How can a small helical protein hold on to a surface where greasy side chains, charged groups and exposed backbone lie close together? The greasy parts favor being covered, while each polar group that loses its water needs a new partner. That is the problem posed by this site on the bacterial Cys-tRNA(Pro)/Cys-tRNA(Cys) deacylase.

The target sequence is: MEFKNNVTRLLNSKKIPYRIHTYDYDAGIHSATEVAEAIGLPPAQVFKTLVVLADQPNHKPMLVVVPGPETLDLKALARAVGIKRARMASHDQAEALTGLQTGGISPLALINRGFSVYLDHRALAFETIAVSAGQRGANVELPVQALIKLVGARVIRL

The starting binder, a 64-residue minibinder, is: MARDASPAERRRVRRALLGLLRAFGNPSSFIRAQLEWVRRHGKDPEMAALYLEVLDEIERERRQ

Here is the predicted structure of the unmutated complex.
């Protein structure tokens, strides 16, 4: 019995190879480092998706996909994107904008929802990376190039 | 569930919305469109409904 949701249906429809990794979120496995340990992948290969606001009225909200162990440098992001200032959405704001729970936010679940997607260049060190499958307790591992194309990610150096 | 929210939960929702309106403008068709999408398609439509209710309150206050 395999995990199924809108993200796996999308990947199947595009014939993109992927692997699902489940973990027990309710047992307290929450951080990307803890998730990586639980699913048996290097922490640097498990990416988290952060919701970031530009504080500019006409700028789209951003999904910034970075290695799980990394803390996002908002000034570096603002320079890379070409905006004056970037601000982290609070957990409540992220959930209100996405309809997803923190810990389950995925660019694959937010295609065509008005978000700009940025992928940390360190993803290119891997053939595949893992991101949330769009819900707590499940990550999807897929080819980096397929992810970039599918979500329209701009690769940036942070 | 949206109509049954505690005063503390409503204050938390209001604080989150005021922050979003600062970032996207007030009134914001984008924020409303996202919340409506979440209400129709998301896992917690009652929470999205609460956000929409509080957004309506904020916009009414601004029109006085």
């Amino acid at each position: 019995m395999e995990f199924k949701n809108n993200v796996t249906r999308l990947l199947n429809s595009k014939k993109i190879p992927y692997r699902i990794h489940t973990y027990d979120y309710d047992a307290g496995i929450h951080s990307a480092t803890e998730v990586a340990e639980a699913i048996g992948l290097p922490p640097a290969q498990v990416f988290k998706t952060l919701v970031v606001l530009a504080d500019q009225p006409n700028h789209k909200p951003m999904l910034v996909v970075v290695p799980g162990p990394e803390t996002l440098d908002l000034k570096a992001l603002a320079r890379a994107v070409g905006i004056k200032r970037a601000r982290m959405a609070s957990h409540d704001q992220a959930e209100a904008l996405t309809g997803l729970q923190t810990g389950g936010i995925s660019p694959l679940a937010l295609i065509n929802r008005g978000f700009s997607v940025y992928l940390d260049h360190r993803a290119l060190a891997f053939e595949t990376i893992a991101v949330s499958a769009g819900q707590r307790g499940a990550n999807v591992e897929l080819p980096v190039q397929a992810l970039i194309k599918l979500v329209g990610a701009r690769v940036i150096r942070l | 569930m949206a109509r049954d929210a505690s005063p503390a939960e409503r204050r938390r929702v209001r604080r989150a919305l005021l922050g979003l309106l600062r970032a996207f403008g007030n009134p914001s068709s984008f924020i409303r469109a996202q919340l409506e999408w979440v209400r129709r398609h998301g896992k917690d439509p009652e929470m999205a409904a609460l956000y929409l209710e509080v957004l309506d309150e904020i916009e009414r206050e601004r029109r006085q």

All structures and outcomes here are computed from models of the interface, and none is measured.

Q: Would Trp37→Tyr hurt how this binder sticks to the target?

A: No, it is predicted to help, and the edit is kept. In the binder's second helix, either ring lies against target Arg113, and aromatic faces suit arginine's flat, charged end. The unchanged contact does not explain tyrosine's advantage.

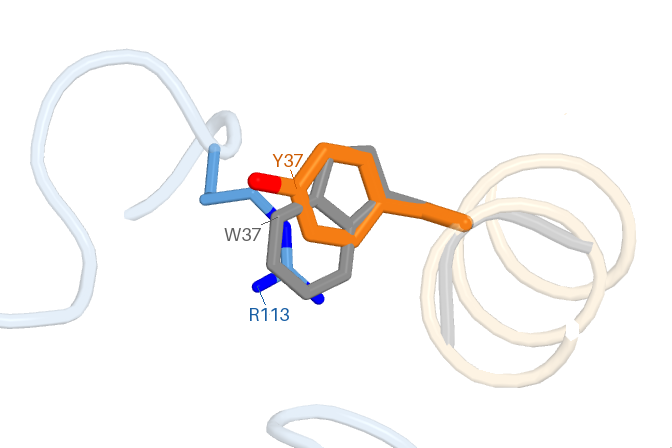
Trp37→Tyr beside target Arg113, with the old side chain gray, the new one orange and the target's residues blue. The close-ups each come from a single predicted structure, whose polar contacts are dashed; a bond that most other predictions lack is treated as absent in the text.

Q: Is the Met1→Arg variant going to bind the target worse?

A: Yes, it is predicted to bind worse, so Met1 stays. Neither residue at this end of the chain keeps a contact with the target. Binder Phe30 loses its packing against target Gly114, though the link to the edit is unclear.

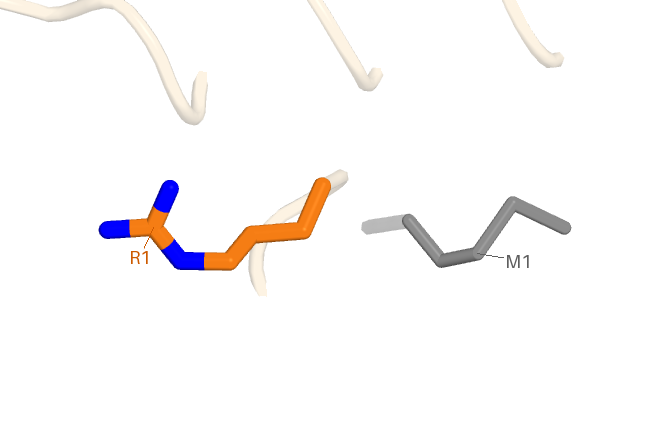
Met1→Arg, with no target residue near enough to draw.

Q: What's the likely effect of Leu20→Asn?

A: A large predicted loss in binding, so Leu20 stays. From the first helix, this leucine rests on target Gln93 and Leu97. With asparagine the binder cannot be placed reliably, plausibly because a polar amide is a poor cover for a greasy patch.

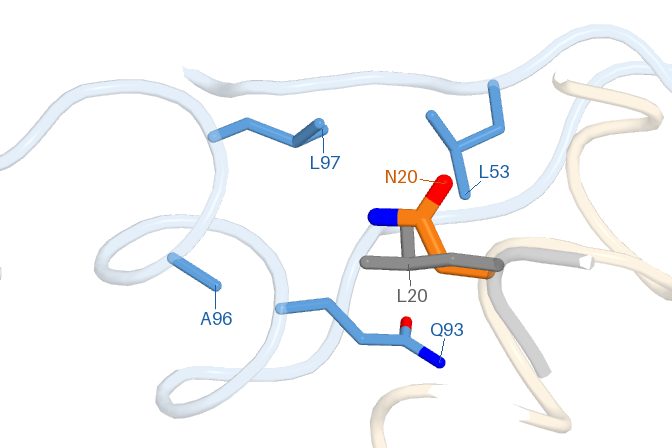
Leu20→Asn laid onto the earlier design's pose, with target Leu53, Gln93, Ala96 and Leu97.

Q: Is the Tyr51→Gln variant worse at binding than the best design so far?

A: No, they are predicted to be comparable, and Tyr51 stays. Both side chains reach target Ala96 from the third helix, so that contact seems not to need a ring. Binder Arg12 stops packing against target Asp92, at no evident cost.

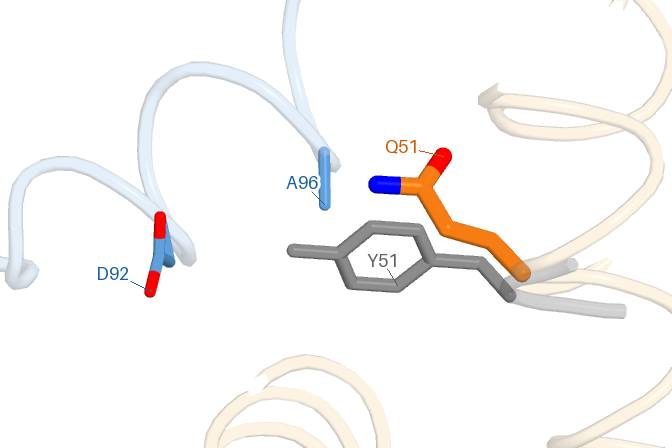
Tyr51→Gln near target Asp92 and Ala96.

Q: Do Ala16→Gln and Phe24→Ala together make a better or a worse binder?

A: A far worse one, by prediction, and neither edit is kept. In the first helix, Ala16 makes a backbone hydrogen bond to target Gln93, while Phe24 covers target Leu53, Pro61 and Leu97. The variant has no dependable bound arrangement. Crowding at 16, the missing ring at 24, or both could be responsible.

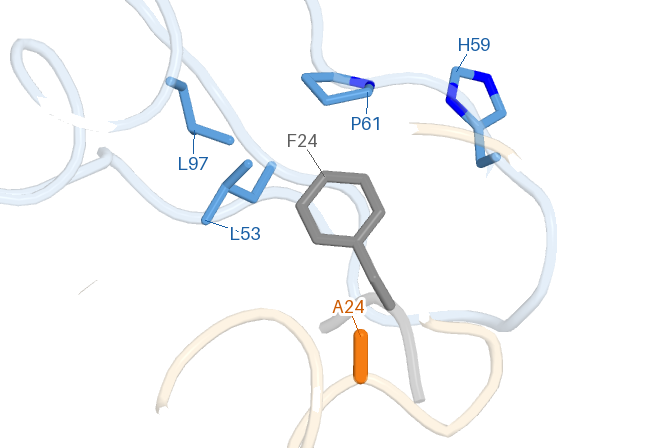
Phe24→Ala near target Leu53, His59, Pro61 and Leu97.

Q: Would Gln34→Glu hurt how this binder sticks to the target?

A: Yes, it's predicted to hurt badly, so Gln34 stays. This second-helix residue touches target Leu97 and hydrogen-bonds to the backbone and side chain of target Arg113. With glutamate, no convincing complex emerges. A negative charge looks attractive beside arginine, but a carboxylate cannot donate a hydrogen bond, which may be what this spot requires.

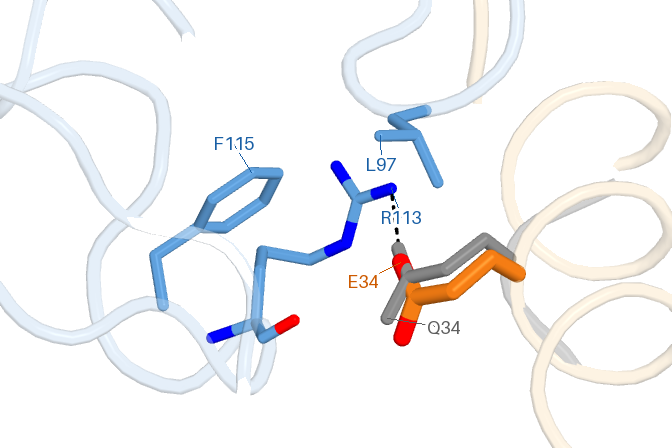
Gln34→Glu near target Leu97, Arg113 and Phe115.

Q: Is the Phe30→Leu variant going to bind the target worse?

A: Yes, far worse in the prediction, and the edit is dropped. Phe30, in the second helix, sits against target Pro61 and Gly114, while the variant's placement is uncertain. Leucine is also greasy, so the ring's size or flatness probably matters.

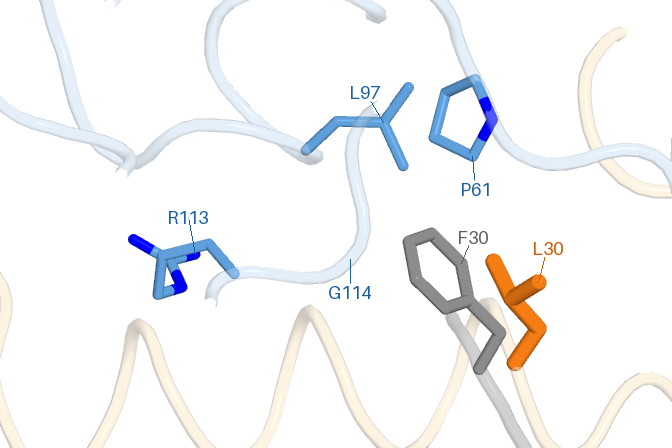
Phe30→Leu near target Pro61, Leu97, Arg113 and Gly114.

Q: What's the likely effect of Tyr51→Arg?

A: A large predicted gain in binding, so Arg51 joins Tyr37. Arginine keeps the contact with target Ala96, and binder Leu20 now also reaches target Leu53. A positive charge may suit the target's nearby Asp92 and Glu95, but no new salt bridge appears, and the contacts do not fully explain so large a gain.

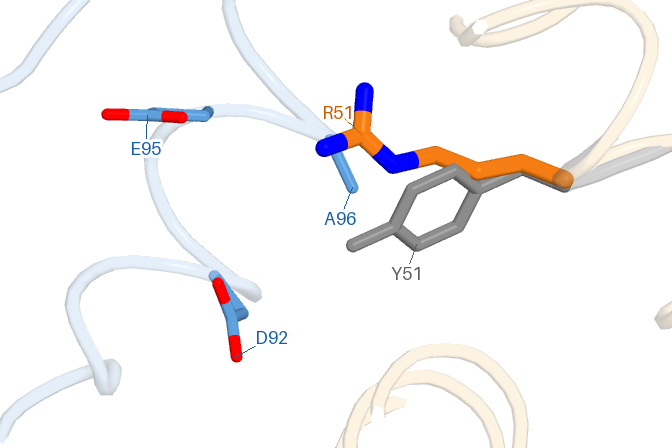
Tyr51→Arg near target Asp92, Glu95 and Ala96.

Q: Is the Phe24→Ser variant worse at binding than the best design so far?

A: Yes, it is predicted to be much worse, so Phe24 stays. The ring's packing against target Leu53, Pro61 and Leu97 gives way to glancing contact with target Ala54, Gln56, Pro57 and Asn58. Serine seems too small and polar to cover this patch.

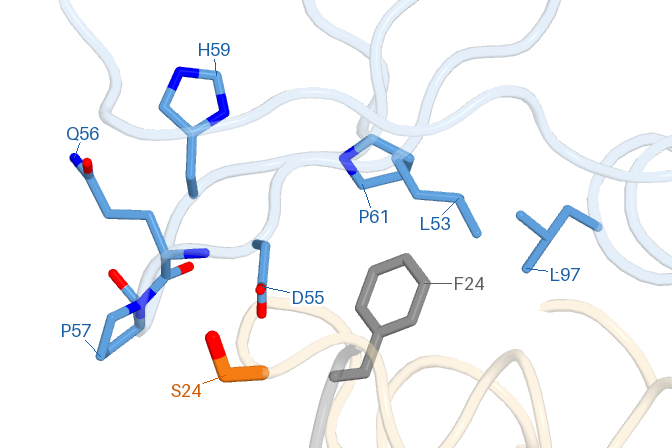
Phe24→Ser with target residues including Leu53, Gln56, Pro57, Pro61 and Leu97.

Q: Do Pro27→Asp and Val38→Asn together make a better or a worse binder?

A: A better one, by prediction, and both are kept. Loop position 27 has no lasting target contact either way. In the second helix, Asn38 retains valine's contact with target Gly99 and adds hydrogen bonds to the target's Ala96 backbone and Arg113. These suggest a good polar match, though neither edit is tested alone.

Elsewhere, binder Phe30 gains contact with target Leu97 as binder Phe24 loses it. Binder Lys43 gains a hydrogen bond to target Gln135, and binder Gly19 loses its backbone bond to target Arg87.

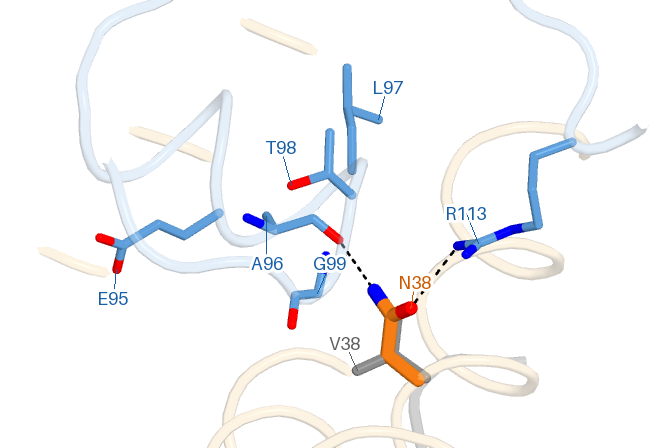
Val38→Asn with target residues including Ala96, Gly99 and Arg113.

Q: Would Ala16→Leu hurt how this binder sticks to the target?

A: Yes, it's predicted to hurt, so Ala16 stays. Leucine trades the backbone hydrogen bond to target Gln93 for packing against target Asp92, Gln93 and Ala96. Binder Phe24 and Phe30 gain contacts, but binder Leu20 leaves target Leu53 and binder Lys43 leaves target Gln135. The extra bulk may shift how the helix sits.

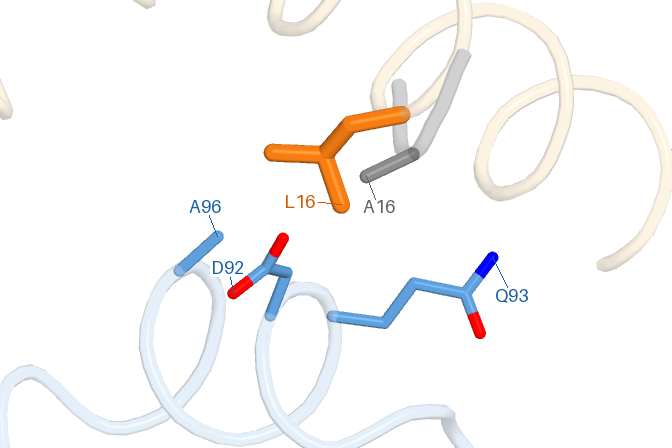
Ala16→Leu near target Asp92, Gln93 and Ala96.

Q: Is the Tyr37→Phe variant going to bind the target worse?

A: No, it is expected to bind about equally, and Tyr37 stays. Both rings lean on target Arg113, suggesting that the hydroxyl adds little.

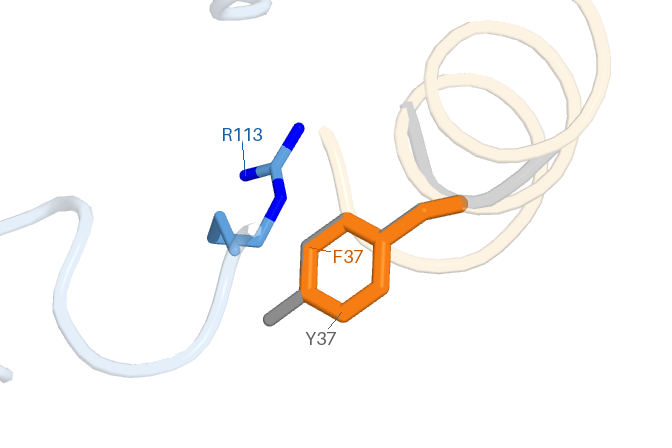
Tyr37→Phe beside target Arg113.

Q: What's the likely effect of Leu20→Phe?

A: A large predicted loss in binding, and the edit is dropped. Phenylalanine still meets target Leu53 and Leu97 but loses target Gln93. Binder Ile31 comes against target Ala96 and Leu97, and binder Lys43 loses its hydrogen bond. The larger ring may unsettle a fit that suits leucine.

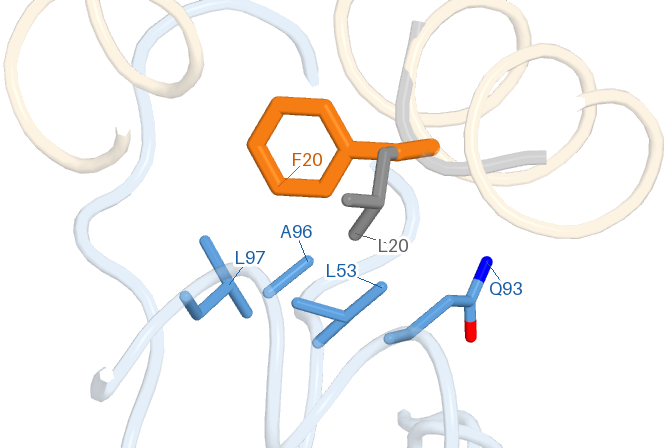
Leu20→Phe near target Leu53, Gln93, Ala96 and Leu97.

Q: Is the Arg51→Tyr variant worse at binding than the best design so far?

A: No, the prediction is comparable, and Arg51 stays. Arginine lies along target Glu95 and Ala96, while tyrosine keeps the Ala96 contact and hydrogen-bonds to the backbone of target Asp92, perhaps in compensation. Arginine's earlier advantage seems to depend on the surrounding design, which now includes Asp27 and Asn38.

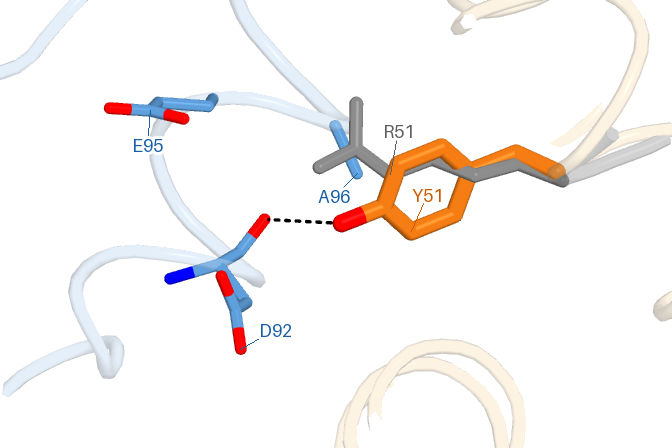
Arg51→Tyr near target Asp92, Glu95 and Ala96.

Q: Do Leu20→Asn and Tyr37→Trp together make a better or a worse binder?

A: A far worse one, by prediction, and neither is kept. Asn20 hydrogen-bonds to target Gln93 and still touches target Leu97, but loses target Leu53. Trp37 remains against target Arg113, while binder Gln34 and Leu35 lose packing. Both substituted residues fare worse in earlier single comparisons, Asn20 especially, so the new hydrogen bonds probably cannot replace leucine's greasy fit.

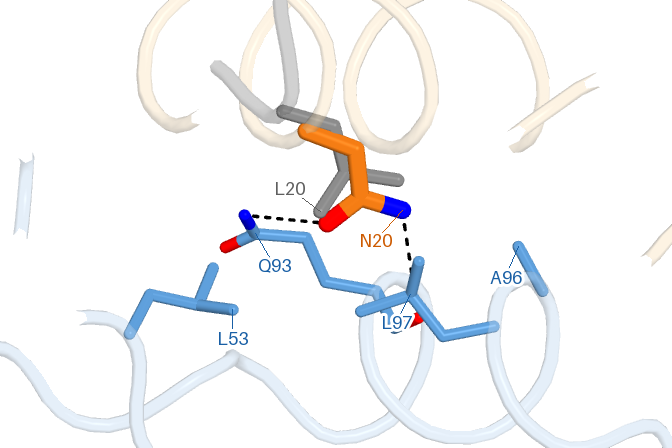
Leu20→Asn near target Leu53, Gln93, Ala96 and Leu97.

Q: Would Leu18→Glu with Lys43→Pro hurt how this binder sticks to the target?

A: No, no real effect is predicted, and neither is kept. Position 18, in the first helix, has no consistent target contact with either residue. In the binder's loop, Pro43 gives up the hydrogen bond to target Gln135 and only grazes target Gly99, so that bond appears dispensable.

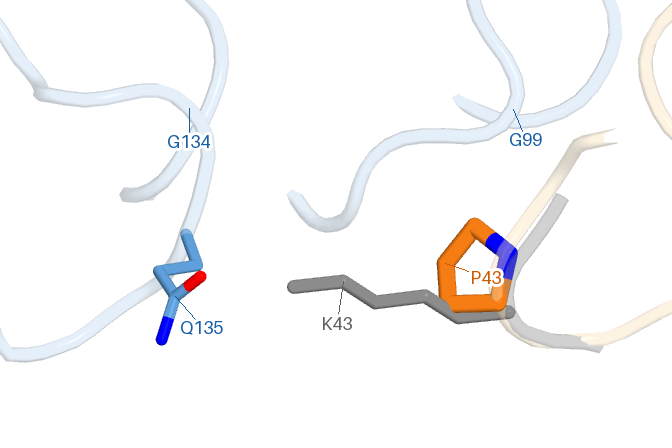
Lys43→Pro near target Gly99, Gly134 and Gln135.

Q: Is the variant with Lys43→Pro and Arg51→Tyr going to bind the target worse?

A: No, about equally in the prediction, and neither is kept. Pro43 exchanges the bond to target Gln135 for packing against target Leu100. Tyr51 again loses target Glu95, keeps target Ala96 and bonds to the backbone of target Asp92. Both positions seem to have workable alternatives.

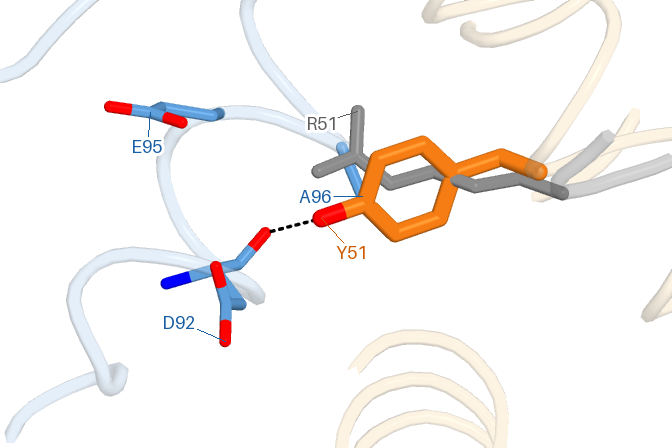
Arg51→Tyr beside target Asp92, Glu95 and Ala96.

Q: What's the likely effect of Arg12→Lys?

A: No real change in predicted binding, so Arg12 stays. From the first helix, arginine only brushes target Asp92, whereas lysine rests against it and forms a salt bridge. The attraction may be offset by the cost of taking water from both charges.

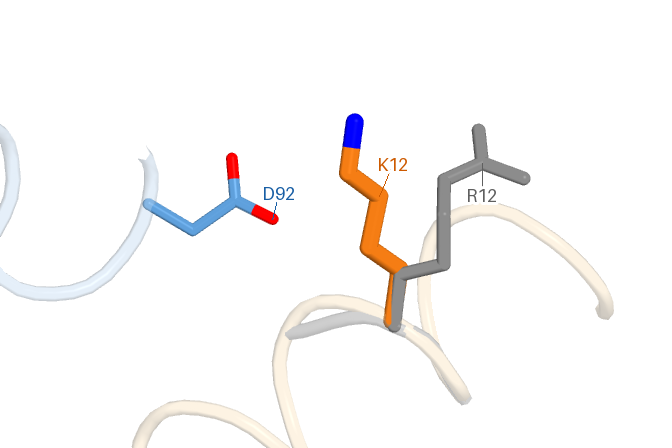
Arg12→Lys beside target Asp92.

The best design overall carries Pro27→Asp, Trp37→Tyr, Val38→Asn and Tyr51→Arg. It is predicted to bind far better than the starting design, and its interface is modelled with confidence.

Its sequence is: MARDASPAERRRVRRALLGLLRAFGNDSSFIRAQLEYNRRHGKDPEMAALRLEVLDEIERERRQ

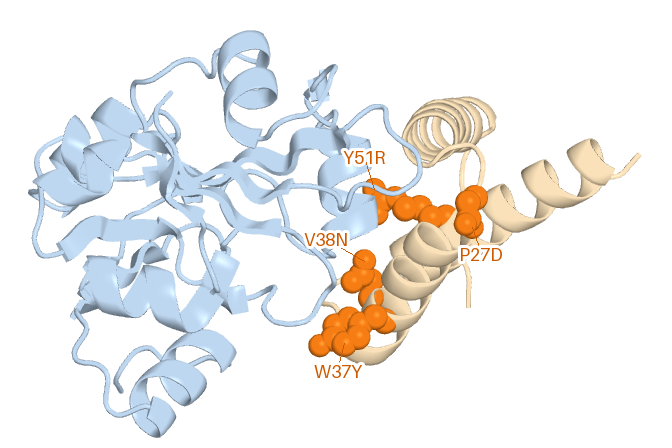
The whole final complex, with the target pale blue, the binder pale orange and the side chains that differ from the start as orange spheres.

The predictions favor a closely fitted greasy center, with binder Leu20, Phe24 and Phe30 covering target Leu53, Pro61 and Leu97. Position 20 does best with leucine's size and shape, positions 24 and 30 with aromatic rings, and nearby position 16 with a small side chain.

Beside that center, they favor neutral amides at binder positions 34 and 38, which hydrogen-bond to target Arg113 and the target backbone, although Asn38's benefit is seen only together with Asp27. A tyrosine or phenylalanine at binder position 37 lies against the same arginine. Arginine at binder position 51 helps greatly in one setting and matches tyrosine in another, while positions 12 and 43 tolerate the changes tried.

The predictions argue against asparagine or phenylalanine at 20, losing the rings at 24 or 30, bulk at 16, glutamate at 34, tryptophan at 37 and, for unclear reasons, arginine at 1. They favor preserving the fit of the center over adding a hydrogen bond or salt bridge for its own sake.